The target is the DEAD-box ATP-dependent RNA helicase RhpA from Alphaproteobacteria.

Target sequence: MSFEYLGLSDELLTAVRDAGYDTPTPIQRQAIPAILQGRDVIGIAQTGTGKTASFTLPMIDILSQGRAKARMPRTLILEPTRELAAQVAESFEKYGKHSKLSMALLIGGVSFGDQESKLERGVDVLIATPGRLMDHATRGNVMLNGVQVLVVDECDRMLDMGFIPDVENICQKIPQAHQTLFFSATLSKEIKRLTDKFLNDPKLIEVAPPASTAATVSQSIAIVGAREKSKACGN

Starting minibinder sequence: MEIVKFETAEQLLTAALAVNEHRIALGRGERPNLFFDRVKADLIDFIENGGTEPKHEILLYYVNAGAYNQGFDLKQLQ

The two are predicted to dock like this:
Amino acid sequence: MSFEYLGLSDELLTAVRDAGYDTPTPIQRQAIPAILQGRDVIGIAQTGTGKTASFTLPMIDILSQGRAKARMPRTLILEPTRELAAQVAESFEKYGKHSKLSMALLIGGVSFGDQESKLERGVDVLIATPGRLMDHATRGNVMLNGVQVLVVDECDRMLDMGFIPDVENICQKIPQAHQTLFFSATLSKEIKRLTDKFLNDPKLIEVAPPASTAATVSQSIAIVGAREKSKACGN
Amino acid sequence: MEIVKFETAEQLLTAALAVNEHRIALGRGERPNLFFDRVKADLIDFIENGGTEPKHEILLYYVNAGAYNQGFDLKQLQ
């Protein structure tokens, strides 16, 4: 019932239902309709809030039309680490299993030539760490002037890791008519400065921490203790 | 969000169009609005072909969510 009210396509609602979800989290309830309406978004949300699905779900619907051109990705998602980039890719694979979306990851530890080959074929979704993306852009392997949606995820971690100069350079390479989504656990002065500079009339969405963080952690520990998750084992 | 009720799908379509005009006036009209496109198409289909009370309730919610996200006061249309 609740996901039906967010404006998602019937095909995507089926994928959400098949994944076993029937109730959107507060960040999903607020962000999905705003993103589908073309608004820039500042999402202030911590771990455990369902933040990743809040942007991957509407992006799948947005991308259902059109196709990518060589070296011109249609959407770009910036993550601070290889692990977070992989988690976002998993979200697209899970919910987009009925969509014919092409996706590439630009992360360290993967052949530069293999990444270049994927970019040449054209991708709907490009997920990258800032430094690796800049390396490809500097070499002419990717052009960002076709990006329709930019996501800068984990902005406070990007700041802590010294990635903001790269993020700023990336934002400057994308046309101002694109949609931009910034997600962060906190809204520091530097992140606010970036949002003021690069977002256009954004909707601020700030959600409370998970209602029972201590209880949620205890439940998650019990689940992991009963069986080991693939990610926890490094699969 | 406080739900503003409308009795007919025609009134809902009028409201959705007004929200979209407000969005354009705010300078947001150059971006695709898949939400509005879907809501508009569903309302037109409902008007032309009829529909169920559950579908009418979903469409009412869509119009209110659209207005909420654009800062449009639907009470002005009543």
């Amino acid at each position: 019932m609740s996901f039906e009210y967010l404006g998602l396509s019937d095909e995507l609602l089926t994928a959400v239902r098949d994944a076993g979800y029937d109730t959107p989290t507060p960040i999903q309830r607020q962000a999905i309709p705003a993103i589908l309406q073309g608004r820039d978004v500042i999402g202030i949300a911590q771990t455990g809030t369902g933040k990743t699905a809040s942007f991957t779900l509407p992006m799948i619907d947005i991308l259902s039309q059109g196709r990518a051109k060589a070296r011109m990705p249609r959407t770009l998602i910036l993550e601070p680490t290889r692990e977070l980039a992989a988690q976002v890719a998993e979200s697209f694979e899970k919910y987009g299993k009925h969509s014919k979306l092409s996706m590439a990851l630009l992360i360290g530890g993967v052949s530069f030539g293999d990444q270049e080959s994927k970019l040449e074929r054209g991708v709907d979704v490009l997920i990258a760490t800032p430094g690796r993306l800049m390396d490809h852009a500097t070499r002419g392997n990717v052009m960002l002037n076709g990006v329709q949606v930019l996501v800068v995820d984990e902005c406070d971690r990007m700041l802590d890791m010294g990635f903001i100069p790269d993020v700023e350079n990336i934002c400057q390479k994308i046309p101002q008519a694109h949609q931009t989504l910034f997600f962060s656990a906190t809204l520091s002065k530097e992140i606010k400065r970036l949002t003021d500079k690069f977002l256009n009339d954004p909707k601020l969405i700030e959600v409370a921490p998970p209602a029972s963080t201590a209880a949620t952690v205890s439940q998650s520990i019990a689940i992991v203790g009963a069986r080991e998750k693939s990610k926890a084992c490094g699969n | 969000m406080e739900i503003v009720k409308f009795e007919t799908a025609e009134q809902l379509l009028t409201a959705a169009l007004a929200v979209n005009e407000h969005r354009i006036a705010l300078g947001r009209g150059e971006r695709p609005n898949l939400f509005f496109d879907r809501v508009k198409a569903d309302l037109i289909d409902f008007i032309e072909n009829g529909g169920t009370e559950p579908k009418h309730e979903i469409l009412l919610y869509y119009v209110n969510a659209g207005a909420y996200n654009q800062g449009f006061d639907l009470k002005q249309l009543q």

All structures and binding outcomes described here are predicted by computation, and none has been measured.

Round 1 makes the replacement R28G in the starting design, the initial parent, and is predicted to destabilize the complex greatly. In the parent, R28 extends from a binder loop to form a salt bridge with target D201, lying against target R39 despite their shared positive charge. Glycine has no side chain for either contact and may also loosen the loop. The variant cannot be placed reliably on the target.

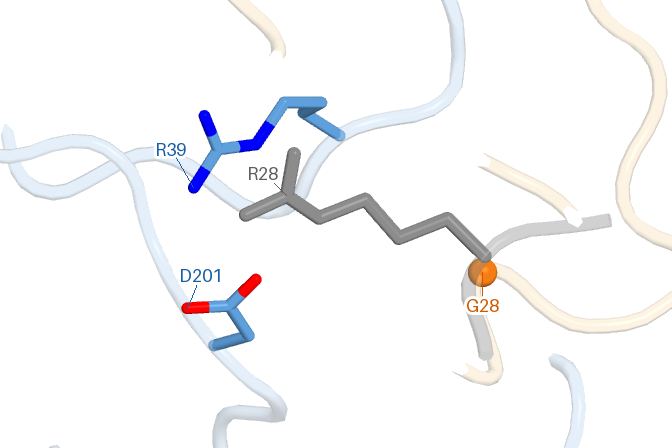
Binder replacement R28G near target R39 and D201, with the old side chain in gray, the new one in orange and target residues in blue. Dashes in these pictures mark polar contacts in a single prediction; some don't hold up in repeat predictions, and the text doesn't count them.

Round 2 tests R31Y in the same loop, and the variant is expected to be a weaker binder than the parent. R31 forms a salt bridge with target D40, hydrogen bonds to the backbone of target G38 and H178, and rests against G38 and Q179. The variant's binding mode is uncertain, but a neutral tyrosine probably cannot reproduce a network built on arginine's charge and multiple hydrogen bond donors.

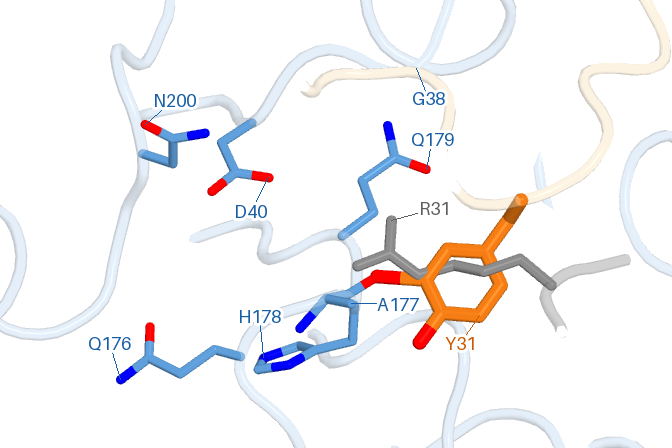
Binder replacement R31Y with target G38, D40, H178 and Q179.

In round 3, R28Y and L34W together are predicted to destabilize the complex severely. Binder L34, in helix 2, fits against target L36, D61 and I62 and shares a main-chain hydrogen bond with L36. Tryptophan may be too large for this site, while tyrosine at 28 gives up the charge that pairs with target D201. No dependable structure emerges, and this round cannot separate the two effects.

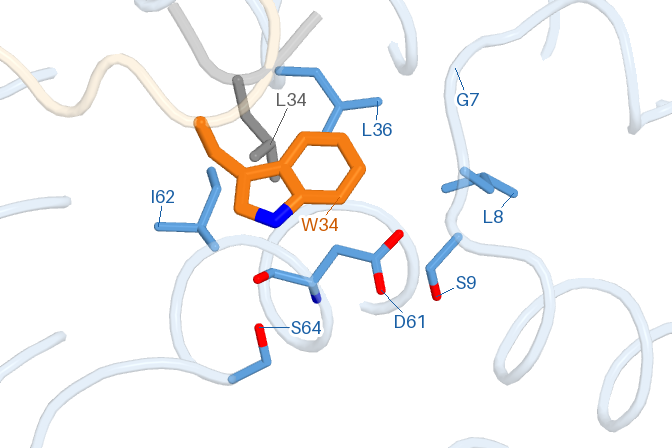
Binder replacement L34W with target L36, D61 and I62.

Round 4 introduces L26K in helix 1 and leaves predicted stability about the same. The leucine has no consistent contact with the target, whereas the lysine forms a salt bridge with target D201. Elsewhere, binder Y62 loses its packing against target E4. The new ion pair may add little because binder R28 already engages D201 in the parent, and the replacement is not kept.

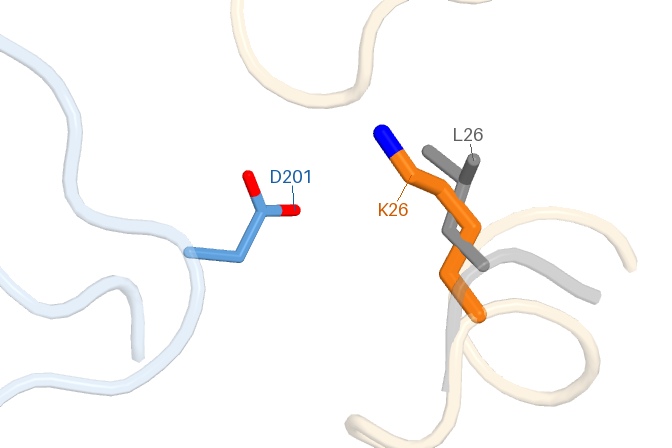
Binder replacement L26K with target D201.

With R23Q, in round 5, the design is expected to bind about as well as the parent. Arginine and glutamine both only graze target Q37 from this helix 1 position, which suggests that the charge matters little here. Binder R31 no longer rests against target G38, at no evident cost. The parent is retained.

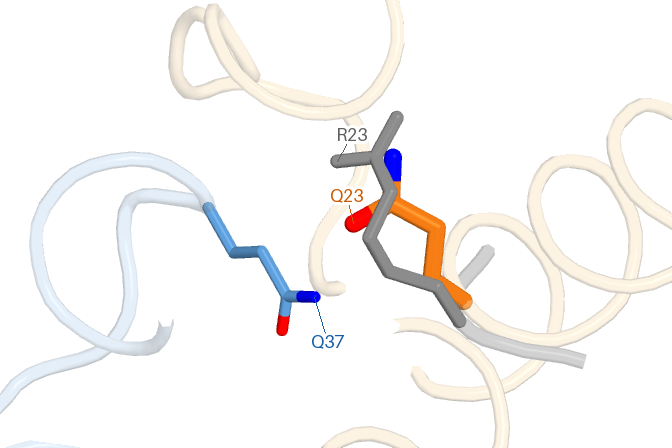
Binder replacement R23Q with target Q37.

Round 6 tests R31S, which is expected to give a much weaker binder. Serine is uncharged and probably too short to reach target D40 or the backbone of target G38 and H178, and the modelled complex is unreliable. Since neither a large nor a small neutral side chain substitutes for R31, its particular polar contacts appear to be what counts.

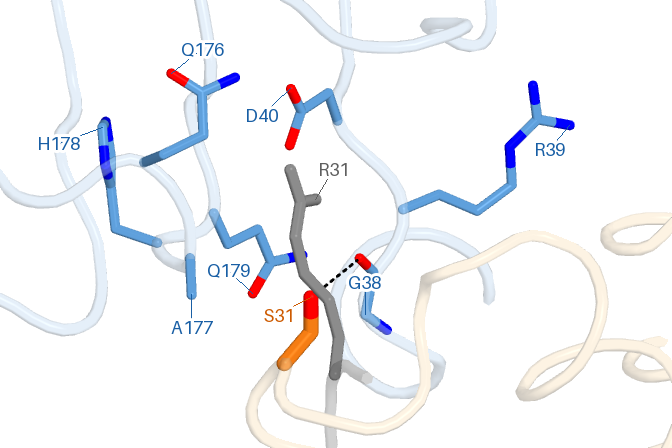
Binder replacement R31S with target G38, D40, H178 and Q179.

Round 7 combines R28P with Y68E, a pair predicted to destabilize the complex. Proline removes the side chain that pairs with target D201 and restricts the loop backbone. Binder Y68, in helix 3, only brushes target K203. A glutamate could in principle attract that lysine, but the variant's placement is too uncertain to show this or to divide the loss between the replacements.

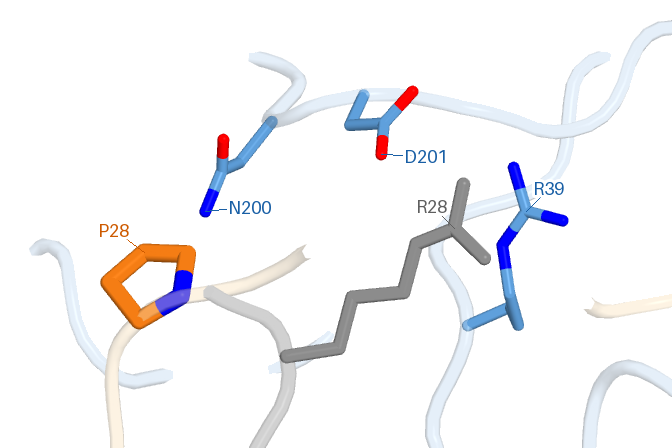
Binder replacement R28P, overlaid on the parent's pose, with target R39, N200 and D201.

R38I, in round 8, yields what is expected to be a weaker binder. From helix 2, R38 forms a salt bridge with target D61, hydrogen bonds to the backbone of target G7 and lies against target S9. The branched hydrocarbon side chain of isoleucine can make neither polar interaction. That is a plausible cause, although there is no trustworthy model of its contacts.

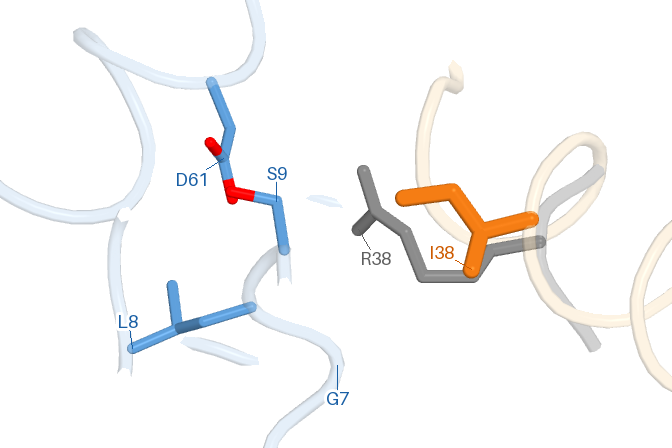
Binder replacement R38I with target G7, S9 and D61.

Round 9 makes the loop replacement N33D, and a large destabilization of the complex is predicted. In the parent, N33 simply rests against target Q37, and the variant has no well-defined bound position. Aspartate is nearly the same shape as asparagine, so the added negative charge or the lost amide donor may be responsible. The modest contact does not itself explain so large an effect.

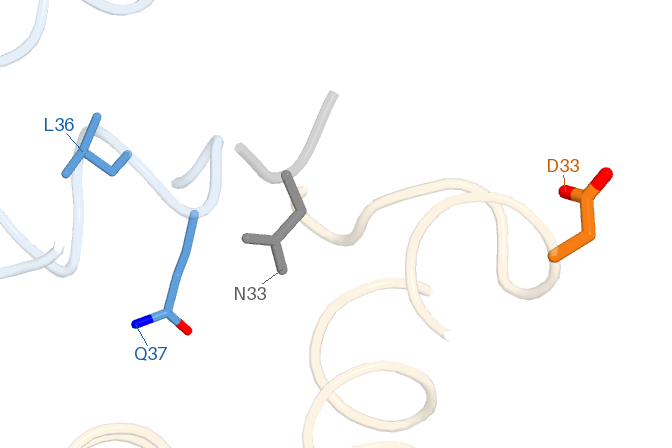
Binder replacement N33D, overlaid on the parent's pose, with target L36 and Q37.

In round 10, Y68Q is predicted neither to stabilize nor to destabilize the complex appreciably. The tyrosine's marginal contact with target K203 disappears, and glutamine finds no lasting partner. The aromatic ring seems to contribute little in this parent, which stays unchanged.

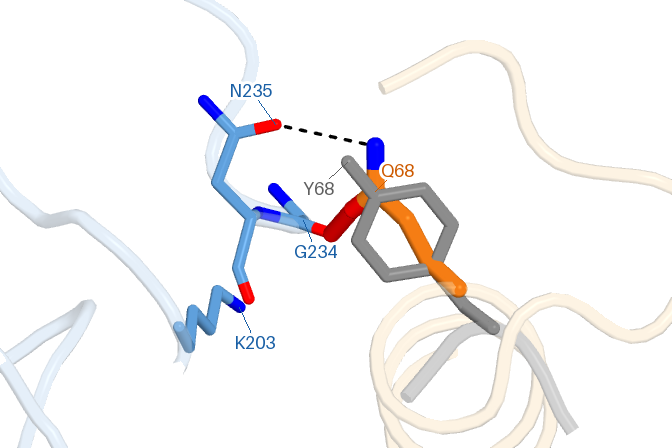
Binder replacement Y68Q with target K203, G234 and N235.

Round 11 tests R28Y alone, and the variant is expected to be a far weaker binder. Tyrosine offers bulk that might lie against target R39 but no charge for target D201, and no reliable binding mode is found. This replacement is thus sufficient for a loss like that of round 3, leaving the effect of L34W unknown.

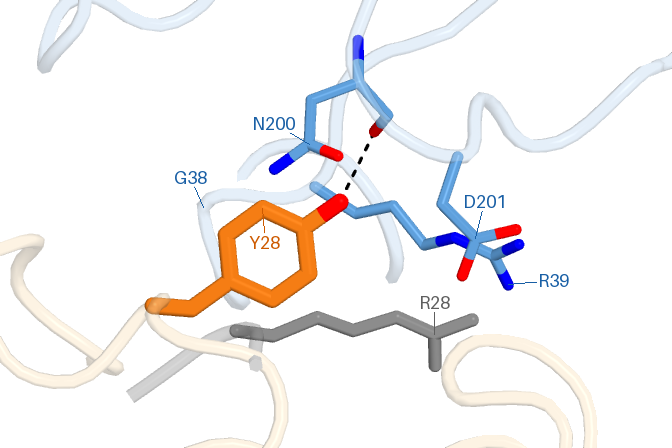
Binder replacement R28Y with target G38, R39, N200 and D201.

Round 12 places N69L in helix 3, with essentially no change in expected binding strength. Leucine gives up the asparagine's hydrogen bond to target K203 and instead packs against target P33, A34, Q37 and K203, while its backbone keeps the hydrogen bond to target R39. Binder F35 and Y62 lose their packing against target L6 and E4, respectively. Gains and losses may cancel, and the replacement is not carried forward.

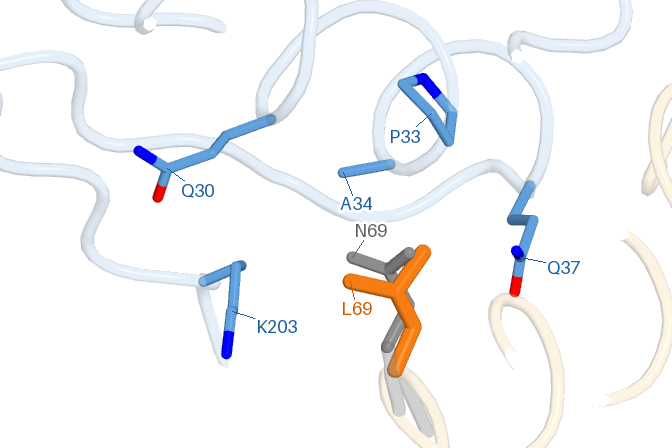
Binder replacement N69L with target P33, A34, Q37 and K203.

R28A, the replacement in round 13, is predicted to destabilize the complex. A methyl group cannot pair with target D201 and offers little surface to target R39, though the variant's actual contacts are unresolved. Alanine lacks glycine's unusual flexibility, so a looser loop is unlikely to be the whole explanation for round 1.

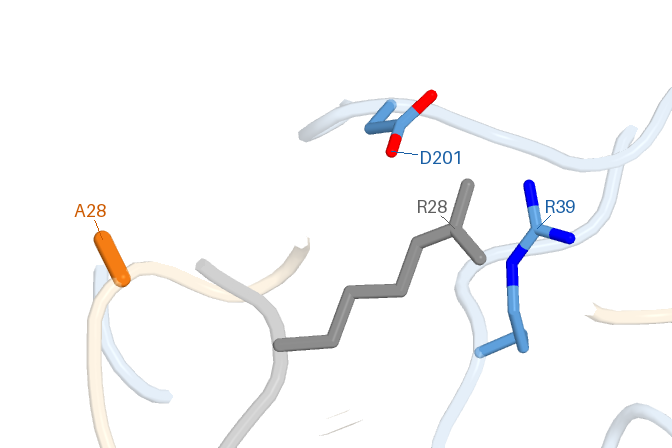
Binder replacement R28A, overlaid on the parent's pose, with target R39 and D201.

Round 14 reverses the charge with R28D, and a much weaker binder is expected. An acid might seem a good match for target R39, but it would also sit near target D201, where repulsion could take the place of the salt bridge. The bound arrangement is again uncertain. Taken together, the variants at 28 suggest that arginine's reach and its pairing with D201 outweigh the nearby like charge.

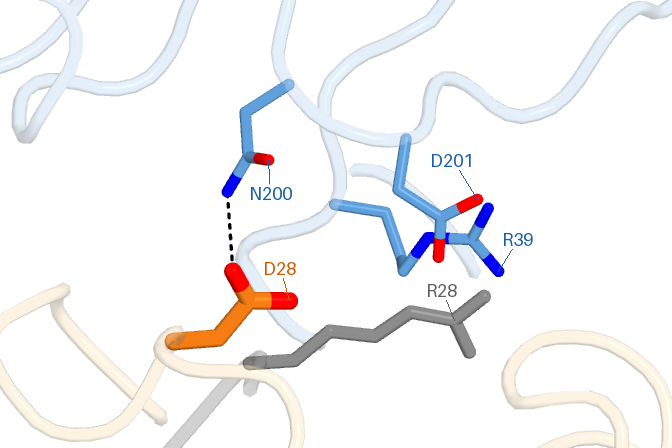
Binder replacement R28D with target R39, N200 and D201.

Round 15 introduces R38K, which is predicted to stabilize the complex. Where arginine pairs with target D61, lysine forms a salt bridge with target D10 and lies along target G7 and L8. Binder P32 and F36 gain packing against target I62 and Q37, respectively, while binder N33, L34 and F35 lose theirs against target Q37, L36 and L6. Read alongside R38I, this suggests that the site favors a positive charge and that lysine presents it in a better geometry. The R38K design becomes the parent.

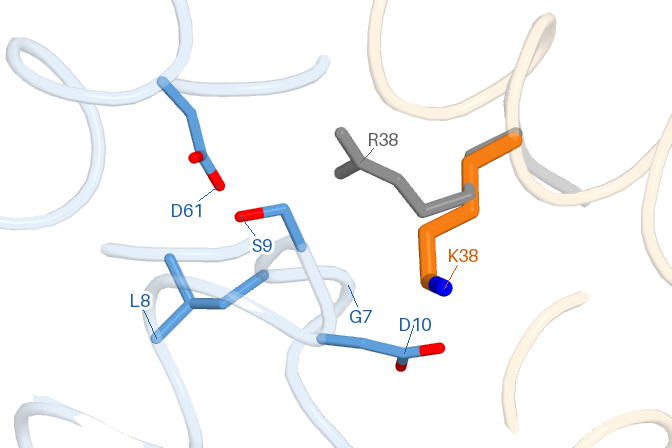
Binder replacement R38K with target G7, L8, S9, D10 and D61.

In round 16, P32F and N69Q together are expected to make a far weaker binder than the new parent. In that parent, binder P32 touches target I62, while binder N69 sits against target A34 and Q37 and hydrogen bonds to target K203 and, through its backbone, R39. Removing proline may disorder the loop that carries R28 and R31, and the longer glutamine may misplace its amide. The variant has no dependable bound structure, and neither replacement is tested alone, so the cause stays open.

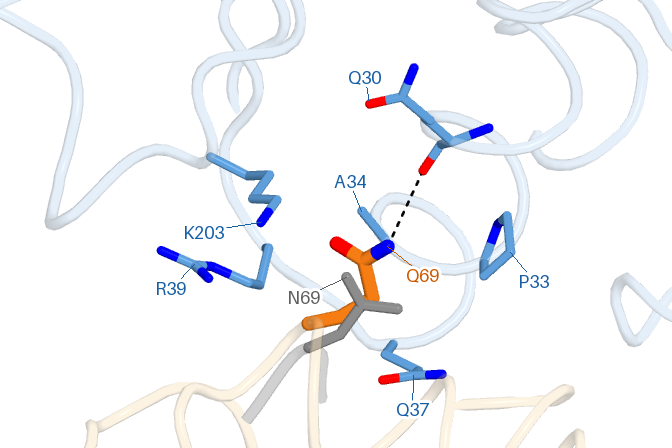
Binder replacement N69Q with target A34, Q37, R39 and K203.

Round 17 makes the helix 3 replacement Y62Q and is predicted to stabilize the complex substantially. Glutamine keeps the tyrosine's hydrogen bond to the backbone of target E4 and its contact with target Y5, but no longer packs against E4 or G7. Meanwhile, binder F35 gains contact with target L6 and P33, and binder K38 with target S9. The slimmer side chain may let these neighbors settle closer while preserving the hydrogen bond. Y62Q joins R38K in the parent.

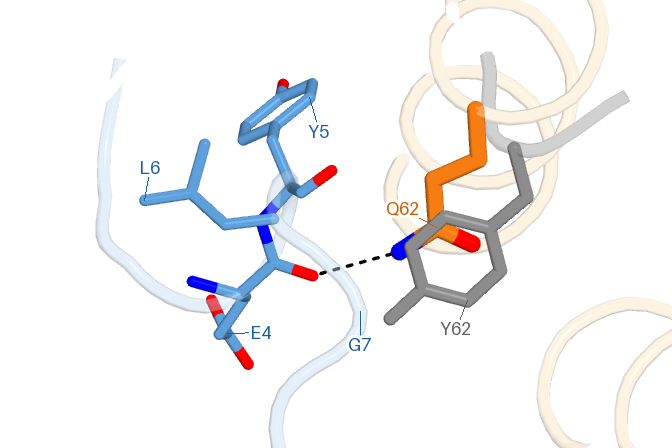
Binder replacement Y62Q with target E4, Y5, L6 and G7.

Round 18 pairs P54K with G71D, and the result is expected to be a stronger binder. Neither original residue holds a contact with the target. K54, in helix 3, now forms a salt bridge with target E4, whereas D71, in a loop, only skims target R39. Binder L34 regains its packing against target L36, and binder Y68 settles against target K203. Both new charges complement their target neighbors, and removing proline may also favor the helix, but the separate contributions are unknown. Both replacements are kept.

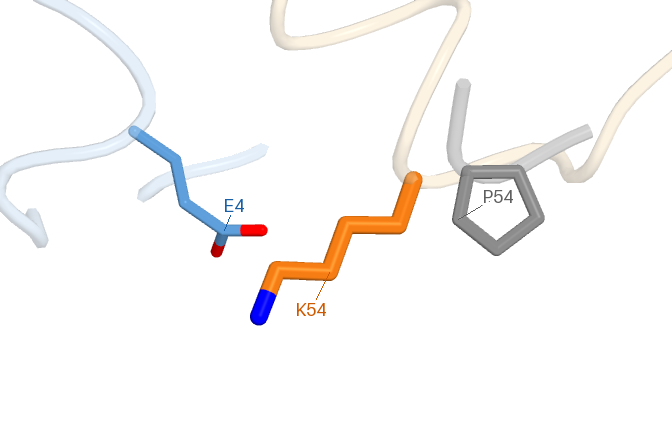
Binder replacement P54K with target E4.

The best design of the series carries R38K, P54K, Y62Q and G71D. Its interface is modelled with confidence, and it is expected to be a much stronger binder than the starting design.

Final sequence: MEIVKFETAEQLLTAALAVNEHRIALGRGERPNLFFDKVKADLIDFIENGGTEKKHEILLYQVNAGAYNQDFDLKQLQ

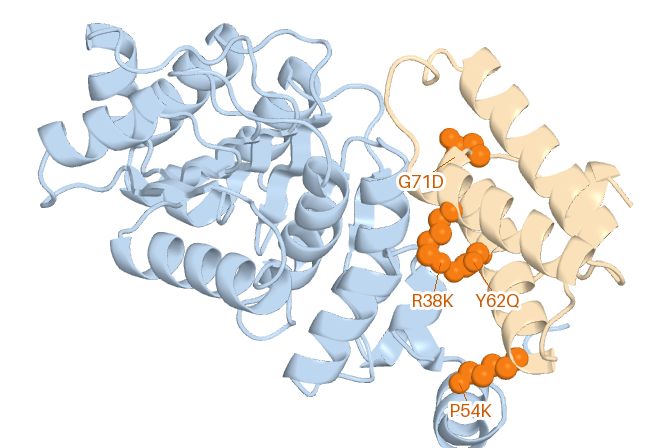
The whole final complex, with the target in pale blue, the binder in pale orange and the side chains that differ from the start as orange spheres.

Against this target, the predictions favor a hydrophobic center flanked by well-placed positive charges. Binder L34 and F35 form that center, covering target L6, P33, L36 and I62 and bonding main chain to main chain with L36. The preceding binder loop does best with arginine at 28 for target D201, arginine at 31 for target D40 and the nearby backbone, and neutral asparagine at 33 beside target Q37. At binder position 38, lysine reaching target D10 is preferred to arginine. On helix 3, I58 and Y61 lie against target Y5, glutamine is favored over tyrosine at 62 for bonding to the backbone of target E4 and Y5, and Q70 hydrogen bonds to target Q37. Lysine at 54, facing target E4, is favored in combination with aspartate at 71.

Binder positions 23, 26, 68 and 69 tolerate the single replacements tried, but an extra salt bridge or more packing there brings no predicted gain. The predictions disfavor removing the positive charge at 28, 31 or 38, placing aspartate at 28 or 33, and combining P32F with N69Q.